Target: RecX, a regulatory protein from Vibrionaceae (the chain shown may be one domain of it): MIVRGILTPLIRWPLLLCHYKQELRQKGLDTLLIEQAIEDLDVDWFEICQQAKEKKFSDSLPVDAKEKAKMIRYLQYRGHSMAVIMEILTS
Starting nanobody, the first reference, with residues numbered in order along the chain: EVQLQASGGGLVQAGGSLRLSCAASGRTFSGLSMAWFRQAPGKEREFVTAIRWHNGRTSYTDSVKGRFTISRDNAKNTVYLEMNSLKPEDTAVYYCATIRSLFLGYVYEESDAEYWGQGTQVTVSS

Structure prediction before any mutation:
């Protein structure tokens, strides 16, 4: 099943996924199937966040509080949870 | 860059046990997901087992379930593979690798691995 290839762009940006589901509902489409498909994928939300952080910044941990705040703001903007973000930035 | 050093291989009789170690060093996030792969002579490298950094979840290929155990010591940046009840068909070069996958997988492919260690030979005699 090629569900992973279709859904991967959406899971990489959780905020956009949320907006996409809202647009489907506004068009009268049932979003239950896409929500179930995402749940069935068993997404590694930590790895998703880590890859987003590496692409924008680097694989290094922040060197000071200013850099850390910048990374947090960006990752929150993409829709990652604070719990995941903090795990990534302190590990 | 992550550097991986695998060790602990050797010759053992069938039914015996070995413990492999894989130490990670370099610029790393000390909780990288790790896996063991193996390559028997004349065969493709195949997945054996993996452990997730963030929740410790493990997975095993069917042929080693109940006999092999993966574990890790985050303080030492080291992953271990305990191999029990060894069989001649377990003879292979064993490689540790880091895993980068968007999904919580139970079995990984070679293409899911990013960095590889040098192999350590395991030979199981009859």
């Amino acid at each position: 099943m090629i569900v992973r290839g279709i859904l991967t762009p959406l899971i990489r940006w959780p905020l956009l996924l949320c907006h996409y589901k809202q647009e489907l509902r506004q068009k009268g489409l049932d979003t239950l199937l896409i929500e179930q498909a995402i749940e069935d994928l068993d997404v590694d939300w930590f790895e998703i966040c880590q890859q987003a952080k590496e692409k924008k910044f680097s694989d290094s941990l922040p060197v000071d509080a200013k850099e850390k705040a910048k990374m947090i703001r960006y990752l929150q903007y993409r829709g990652h949870s604070m719990a995941v973000i903090m795990e990534i930035l302190t590990s | 860059e992550v550097q991986l050093q695998a060790s602990g291989g050797g010759l053992v009789q069938a039914g015996g046990s070995l413990r492999l170690s894989c130490a990670a060093s370099g610029r790393t996030f000390s909780g990288l997901s790790m896996a063991w792969f193996r390559q028997a002579p004349g065969k493709e490298r195949e997945f054996v087992t993996a452990i997730r950094w963030h929740n410790g979840r493990t997975s095993y290929t069917d042929s080693v379930k109940g006999r092999f155990t993966i574990s890790r010591d985050n303080a030492k940046n080291t992953v271990y593979l305990e191999m029990n009840s060894l069989k001649p068909e377990d003879t292979a070069v064993y490689y540790c690798a880091t895993i980068r996958s968007l999904f919580l997988g139970y079995v990984y492919e070679e293409s899911d691995a990013e960095y590889w260690g040098q192999g350590t030979q395991v030979t199981v005699s009859s």

Every structure and every effect described here was worked out by computer from scores of the modelled interface; none was measured in an experiment.

## Variant 1: S30A, S101E, F103M, L104F

This variant changes S30 in CDR1 and S101, F103 and L104 in CDR3. It ranks far lower than the starting design, which stays the reference. In the reference, F103 packs against the target's R4, I11, L41 and V43, while L104 lies against D42, V43 and D44 and its backbone hydrogen-bonds to D42. S30 and S101 make only slight contacts, S101 with D44 and E47. The model of the variant is too uncertain to show what replaces these contacts. One possible factor is S101E, which brings a negative charge close to two acidic residues, but the four substitutions can't be separated.

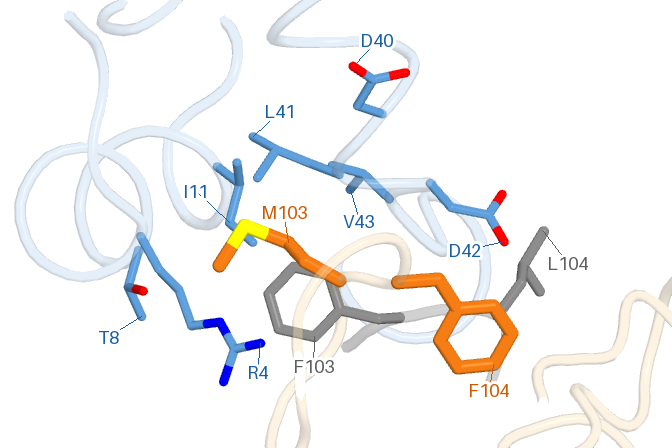
Close-up of F103M and L104F near the target's R4, I11, L41, D42 and V43, with the old side chains in gray, the new ones in orange and the target in blue. Here and below, any dashes link polar atoms that lie close in one sampled model; the discussion ignores those that don't recur across predictions.

## Variant 2: R100M

A single substitution in CDR3 replaces a charged side chain with a neutral one. R100M is predicted to impair binding, so the reference is unchanged. R100 forms salt bridges with the target's E47 and E54 and also packs on E47. Where M100 settles is unclear, but methionine carries no charge and can't form either salt bridge, which probably accounts for at least part of the loss.

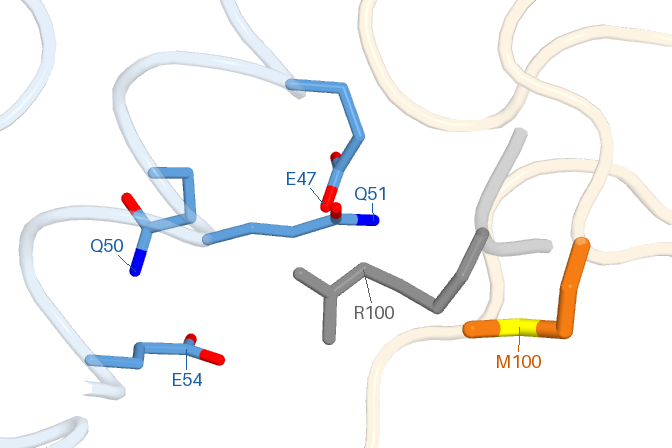
R100M beside the target's E47, Q50, Q51 and E54.

## Variant 3: F29L, G105L

Here F29 in CDR1 and G105 in CDR3 both become leucine. The pair ranks far lower, and the starting design remains the reference. F29 packs on the target's Q50 and D59, whereas G105 has no lasting contact with the target. The new pose can't be trusted in detail, and the old contacts don't explain so large a drop. Nor can the loss be assigned to either leucine.

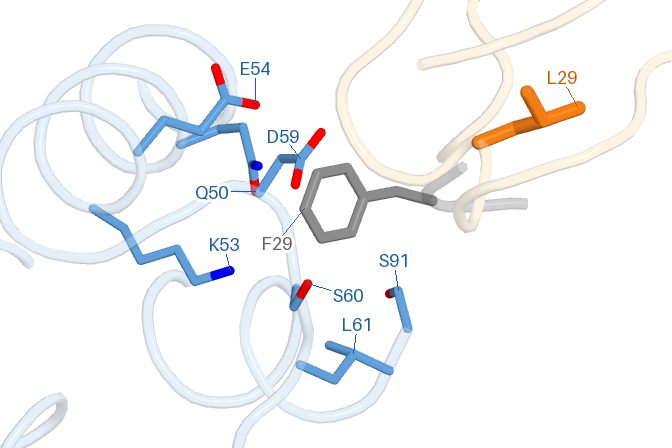
F29L, laid onto the earlier design's pose, near the target's Q50, D59, S60 and S91.

## Variant 4: W53H, F103E

One substitution falls in CDR2 and the other in CDR3. Together they are predicted to impair binding severely, and the reference is kept. W53 packs on the target's F46 and I88, and F103 on R4, I11, L41 and V43. No reliable contacts can be read for H53 or E103. A charged glutamate is likely a poor match for the largely hydrophobic surface that F103 covers, though W53H may contribute too.

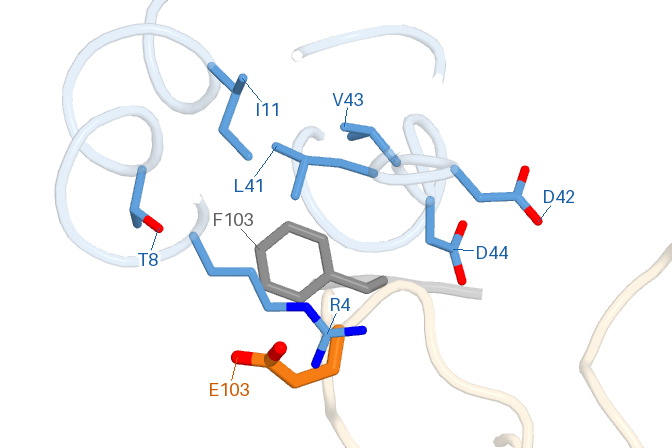
F103E, laid onto the earlier design's pose, near the target's R4, I11, L41 and V43.

## Variant 5: F29Y, L104Y

Both substitutions introduce tyrosine, one in CDR1 and one in CDR3. The variant ranks about level with the reference, which is not replaced. Y29 still packs on the target's Q50 but no longer on D59. Y104 keeps L104's packing on D42, V43 and D44 and its backbone hydrogen bond to D42, and adds a hydrogen bond to D44. Nearby, the binder's H54 also gains a hydrogen bond to D44. The gains and the loss may roughly cancel.

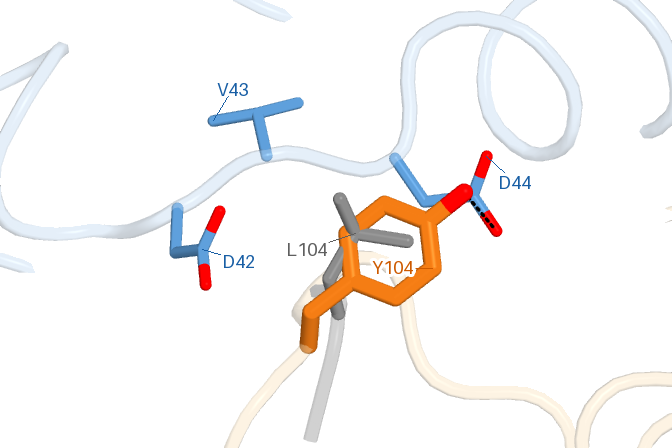
L104Y beside the target's D42, V43 and D44.

## Variant 6: F103Y, L104K

Two neighbouring CDR3 residues change together. The result ranks lower, so the starting design is still the reference. F103 sits against the target's R4, I11, L41 and V43; L104 sits against D42, V43 and D44. The model doesn't place either new side chain with confidence. Tyrosine's added hydroxyl may suit the mostly hydrophobic surroundings of F103 poorly. Lysine's charge is opposite to that of D42 and D44, yet any benefit from this doesn't rescue the pair.

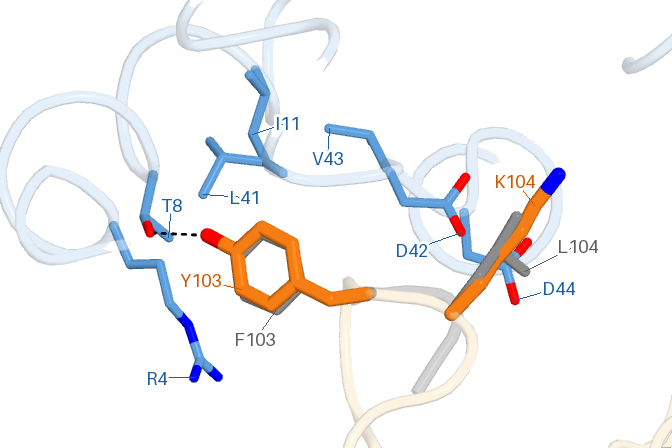
F103Y and L104K near the target's R4, L41, D42, V43 and D44.

## Variant 7: W53R, L102Y

This variant puts arginine in CDR2 and tyrosine in CDR3. It is predicted to improve binding and becomes the new reference. W53 had packed on the target's F46 and I88; R53 instead forms salt bridges with E47 and E54 and packs on Q50. L102 had packed on R12 and I48, and Y102 keeps both contacts, adds T8 and Q51, and hydrogen-bonds to R12. The backbone hydrogen bond from position 102 to D44 remains. In exchange, the binder's R100 loses its salt bridge with E47. The larger, more polar side chain at 102 may help, but so may the new charge at 53.

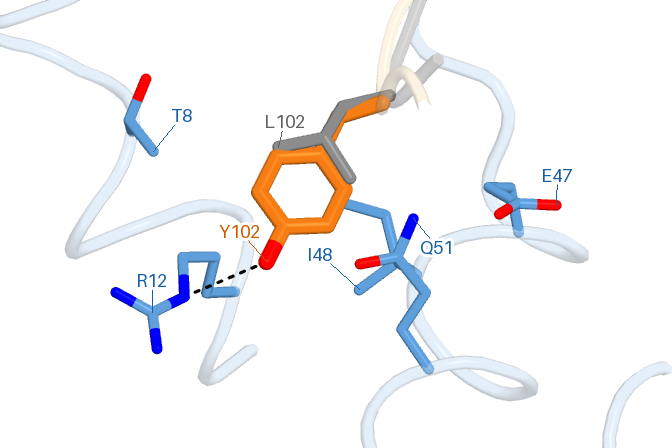
L102Y beside the target's T8, R12, E47, I48 and Q51.

## Variant 8: S101T, Y102R, F103Y, L104F

Four consecutive CDR3 residues are replaced. The variant ranks far below the reference, which carries forward unchanged. Y102 contacts the target's T8, R12, I48 and Q51, F103 covers R4, I11, L41 and V43, and L104 packs on D42 and D44. S101 touches E47 and Q51 only lightly. None of the replacements has a dependable modelled position. Placing R102 near the target's R12 brings like charges together, a plausible handicap, but the cause can't be isolated among four changes.

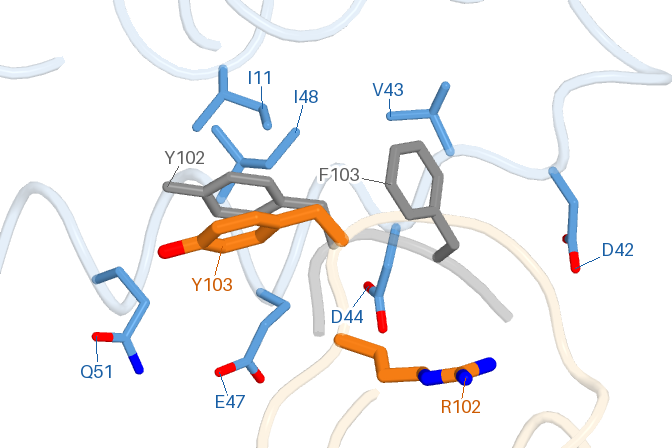
Y102R and F103Y near the target's I11, V43, D44, I48 and Q51.

## Variant 9: H54N, R100S, Y102W, F103W

One CDR2 substitution joins three in CDR3. Binding is predicted to be strongly impaired, and the reference stands. H54 packs on the target's F46, Q50 and I88 and hydrogen-bonds to Q50. R100 has a salt bridge with E54 and a hydrogen bond to Q51, while Y102 and F103 hold the contacts described for the previous variant. The new arrangement is too uncertain to interpret. Serine at 100 can't replace arginine's charge, which may matter, but any of the other three changes could also be responsible.

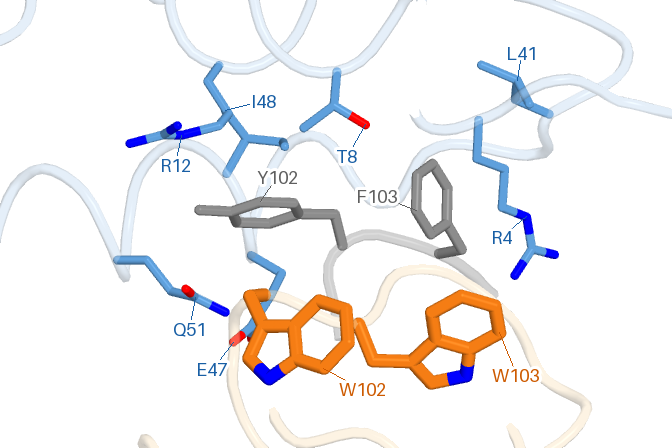
Y102W and F103W, laid onto the earlier design's pose, near the target's R4, T8, R12, L41 and I48.

## Variant 10: F29V

This is a lone substitution in CDR1, from a large aromatic side chain to a small aliphatic one. It ranks about the same as the reference, which is retained. F29 packs only on the target's D59, and V29 makes no lasting contact at all. Elsewhere, the binder's H54 gains packing on E47. In this design, the F29 contact appears to add little.

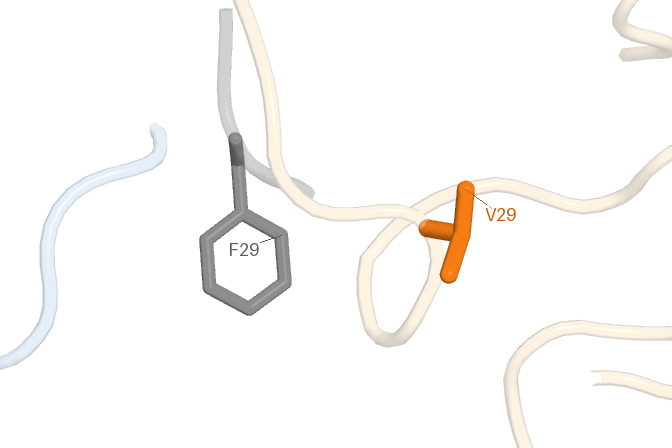
F29V, with the old binder laid onto the new pose; no target residue lies close enough to be drawn.

## Variant 11: S101L

S101, in CDR3, becomes leucine with nothing else altered. The substitution ranks far lower, and the reference does not change. S101 makes only faint contact with the target's E47 and Q51, so no lost interaction explains the size of the effect. The model is not confident about L101's position. Leucine's extra bulk may be hard to accommodate here, though this remains a guess.

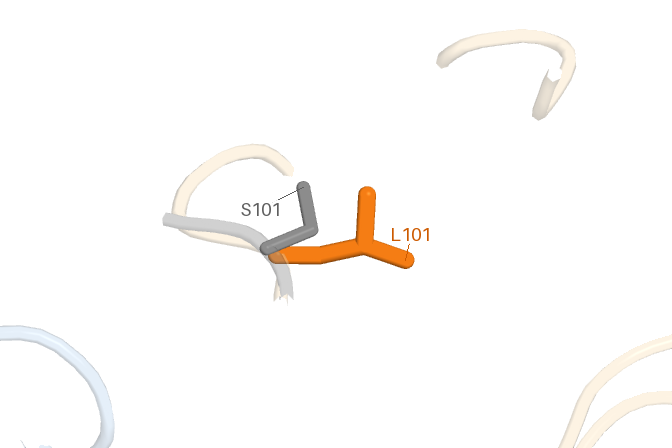
S101L in CDR3; no target residue lies close enough to be drawn.

## Variant 12: R53Y

This single CDR2 substitution exchanges arginine for tyrosine. It is predicted to impair binding severely, leaving the reference in place. R53 forms salt bridges with the target's E47 and E54 and packs on Q50. Y53's own contacts can't be determined reliably. Tyrosine is neutral, so it can't replace those salt bridges, which is the likeliest reason for the drop.

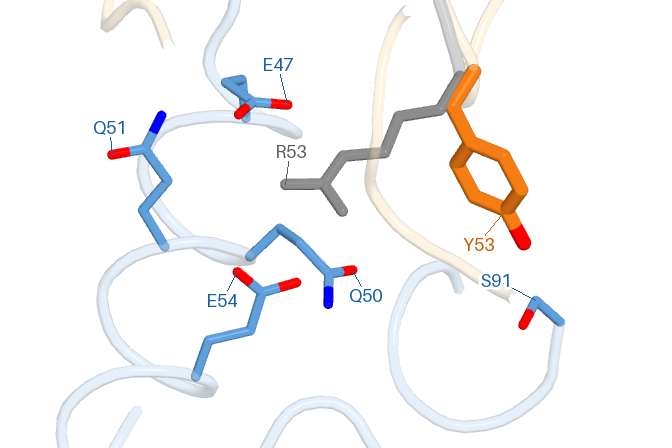
R53Y, laid onto the earlier design's pose, near the target's E47, Q50 and E54.

## Variant 13: H54W

Next to position 53 in CDR2, histidine gives way to tryptophan. This substitution alone ranks higher, and the variant becomes the reference. H54 packs on the target's F46, Q50 and I88 and hydrogen-bonds to Q50. W54 keeps all three packing contacts, extends them to E47 and E87, and hydrogen-bonds to S91 instead. The binder's R100 regains its salt bridge with E47, while R53 loses its own with that residue. Tryptophan's larger aromatic surface probably explains the broader packing.

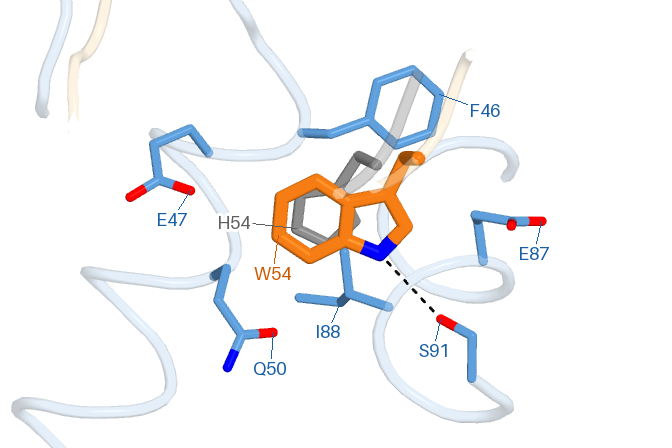
H54W beside the target's F46, E47, Q50, E87, I88 and S91.

## Variant 14: R100E

At position 100 in CDR3, the charge is reversed. R100E ranks far lower, so the reference stays as it is. R100 has salt bridges with the target's E47 and E54; E100 has only a faint contact with Q51. The binder's R53 picks up salt bridges with both glutamates, and W54 hydrogen-bonds to E47, yet these gains don't compensate. A negative side chain facing two others is probably repelled.

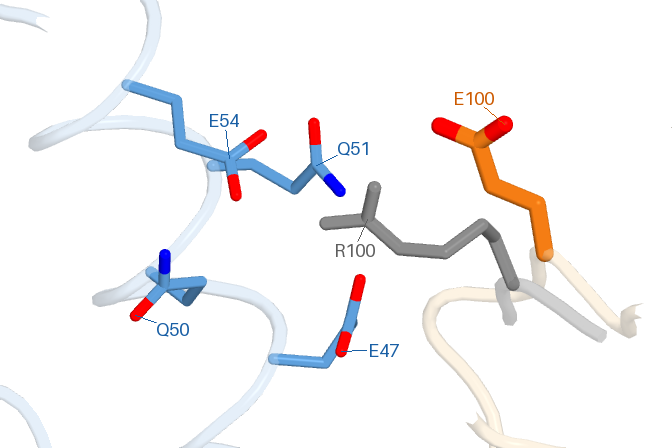
R100E beside the target's E47, Q50, Q51 and E54.

## Variant 15: Y102D, F103L

Two adjacent aromatic residues in CDR3 are replaced by smaller, non-aromatic ones. The pair is predicted to impair binding severely, and the reference is kept. Y102 hydrogen-bonds to the target's R12 and Q51 and packs on both, as well as on I48. F103 packs on I11, L41 and V43. The replacement contacts can't be read reliably. Losing both aromatic rings likely costs packing, but the share due to each is unknown.

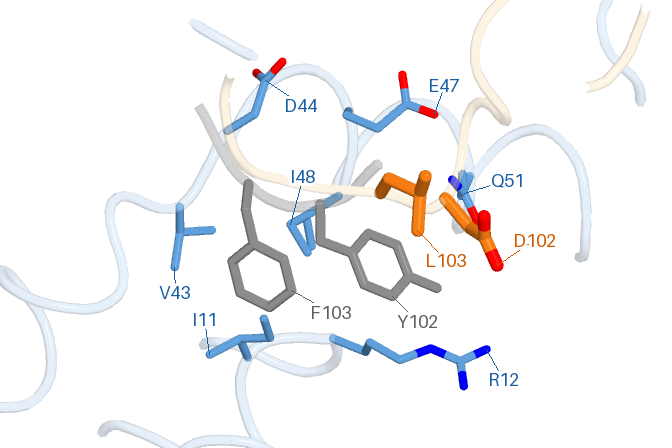
Y102D and F103L, laid onto the earlier design's pose, near the target's I11, R12, V43, I48 and Q51.

## Variant 16: R100V, G105N

Both changes are in CDR3. This variant ranks far below the reference, which is not replaced. V100 packs on the target's Q51, but the salt bridges R100 made with E47 and E54 are gone. G105 only grazes D42, and N105 makes no lasting contact. The binder's Y102 also loses its hydrogen bond to Q51. The missing positive charge at 100 is a reasonable explanation, although G105N may play a part.

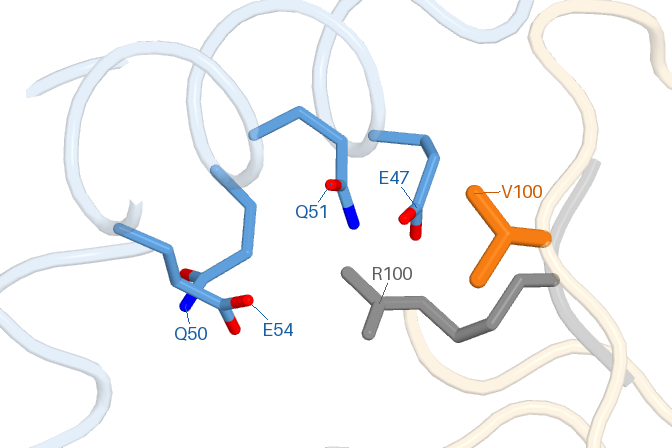
R100V beside the target's E47, Q50, Q51 and E54.

## Variant 17: W54F, Y102Q

This variant trims one aromatic residue in CDR2 and removes another in CDR3. It ranks lower, and the reference holds. F54 still packs on the target's F46, Q50 and I88 but loses E47, E87 and the hydrogen bond to S91. Q102 keeps the hydrogen bonds to R12 and Q51 and the backbone one to D44, but no longer packs on R12. Reduced aromatic surface is a likely cause, shared between the two positions in unknown proportion.

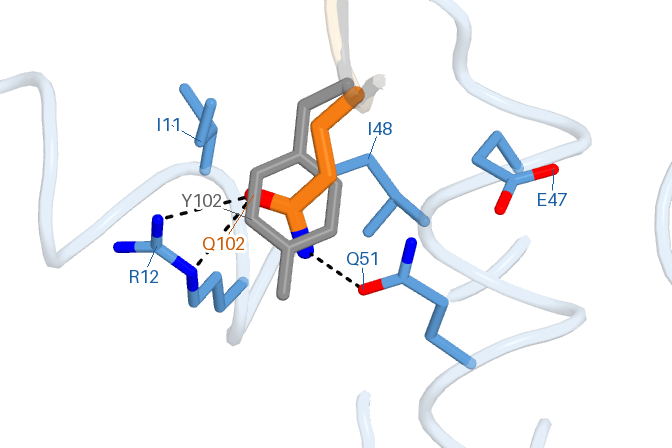
Y102Q beside the target's R12, I48 and Q51.

## Variant 18: F29Y, G31P, L104Y, G105D

Two CDR1 and two CDR3 substitutions come together. The variant is predicted to improve binding and becomes the reference. Y29 and P31 gain only light contacts, both with the target's S91 and, for Y29, also with D59 and S60. Y104 keeps L104's contacts with D42, V43 and D44 and adds a hydrogen bond to D44. D105 forms a salt bridge with R4, where G105 had only grazed D42. The binder's W54 no longer packs on E87. The pairing of opposite charges at D105 and R4 may help, but no variant tests it alone.

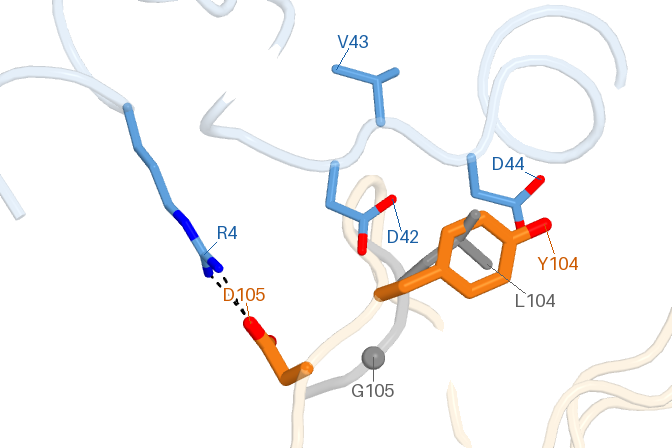
L104Y and G105D beside the target's R4, D42, V43 and D44.

## The overall best design

The last reference is the best design of the series, and it ranks far above the starting nanobody. Its modelled interface is only moderately confident.

Final design: EVQLQASGGGLVQAGGSLRLSCAASGRTYSPLSMAWFRQAPGKEREFVTAIRRWNGRTSYTDSVKGRFTISRDNAKNTVYLEMNSLKPEDTAVYYCATIRSYFYDYVYEESDAEYWGQGTQVTVSS

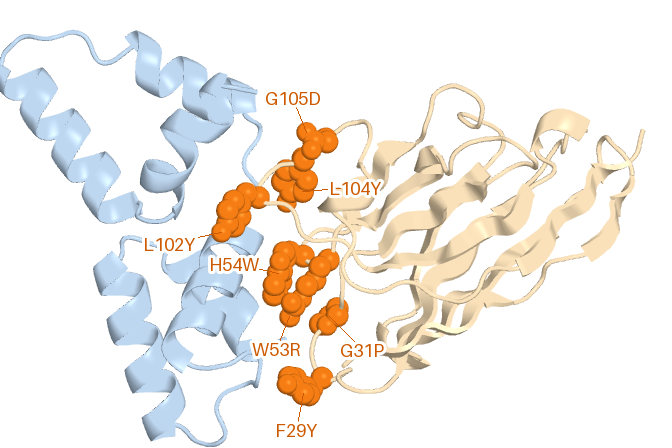
The whole final complex, with the target in pale blue, the binder in pale orange and the side chains that differ from the start as orange spheres.

## What this target wants from a binder

The predictions favor a positive charge at position 100, facing the target's E47 and E54. Methionine and glutamate each rank lower there on their own, and the variants with serine or valine, which carry other changes, do too.

Position 54 favors a large aromatic side chain against F46, Q50 and I88: tryptophan alone improves on histidine. At 102, tyrosine combines packing on I48 with hydrogen bonds to R12 and Q51. It arrived together with W53R, so its own share is uncertain, but no replacement tried since, always in combination, ranks higher.

Phenylalanine at 103 is best left alone. It covers I11, L41 and V43, and every variant that changes it ranks lower, though never as a single substitution. Tyrosine at 104 is tolerated and adds a hydrogen bond to D44. Aspartate at 105 can pair with R4, but its benefit is untested alone.

Arginine at 53 is worth keeping, since tyrosine ranks far lower there, even though R53 has no listed contact in the final model. Position 29 seems forgiving: valine alone changes little.

The predictions advise against negative charge facing E47 and E54, and against leucine at 101, even though serine there hardly meets the target.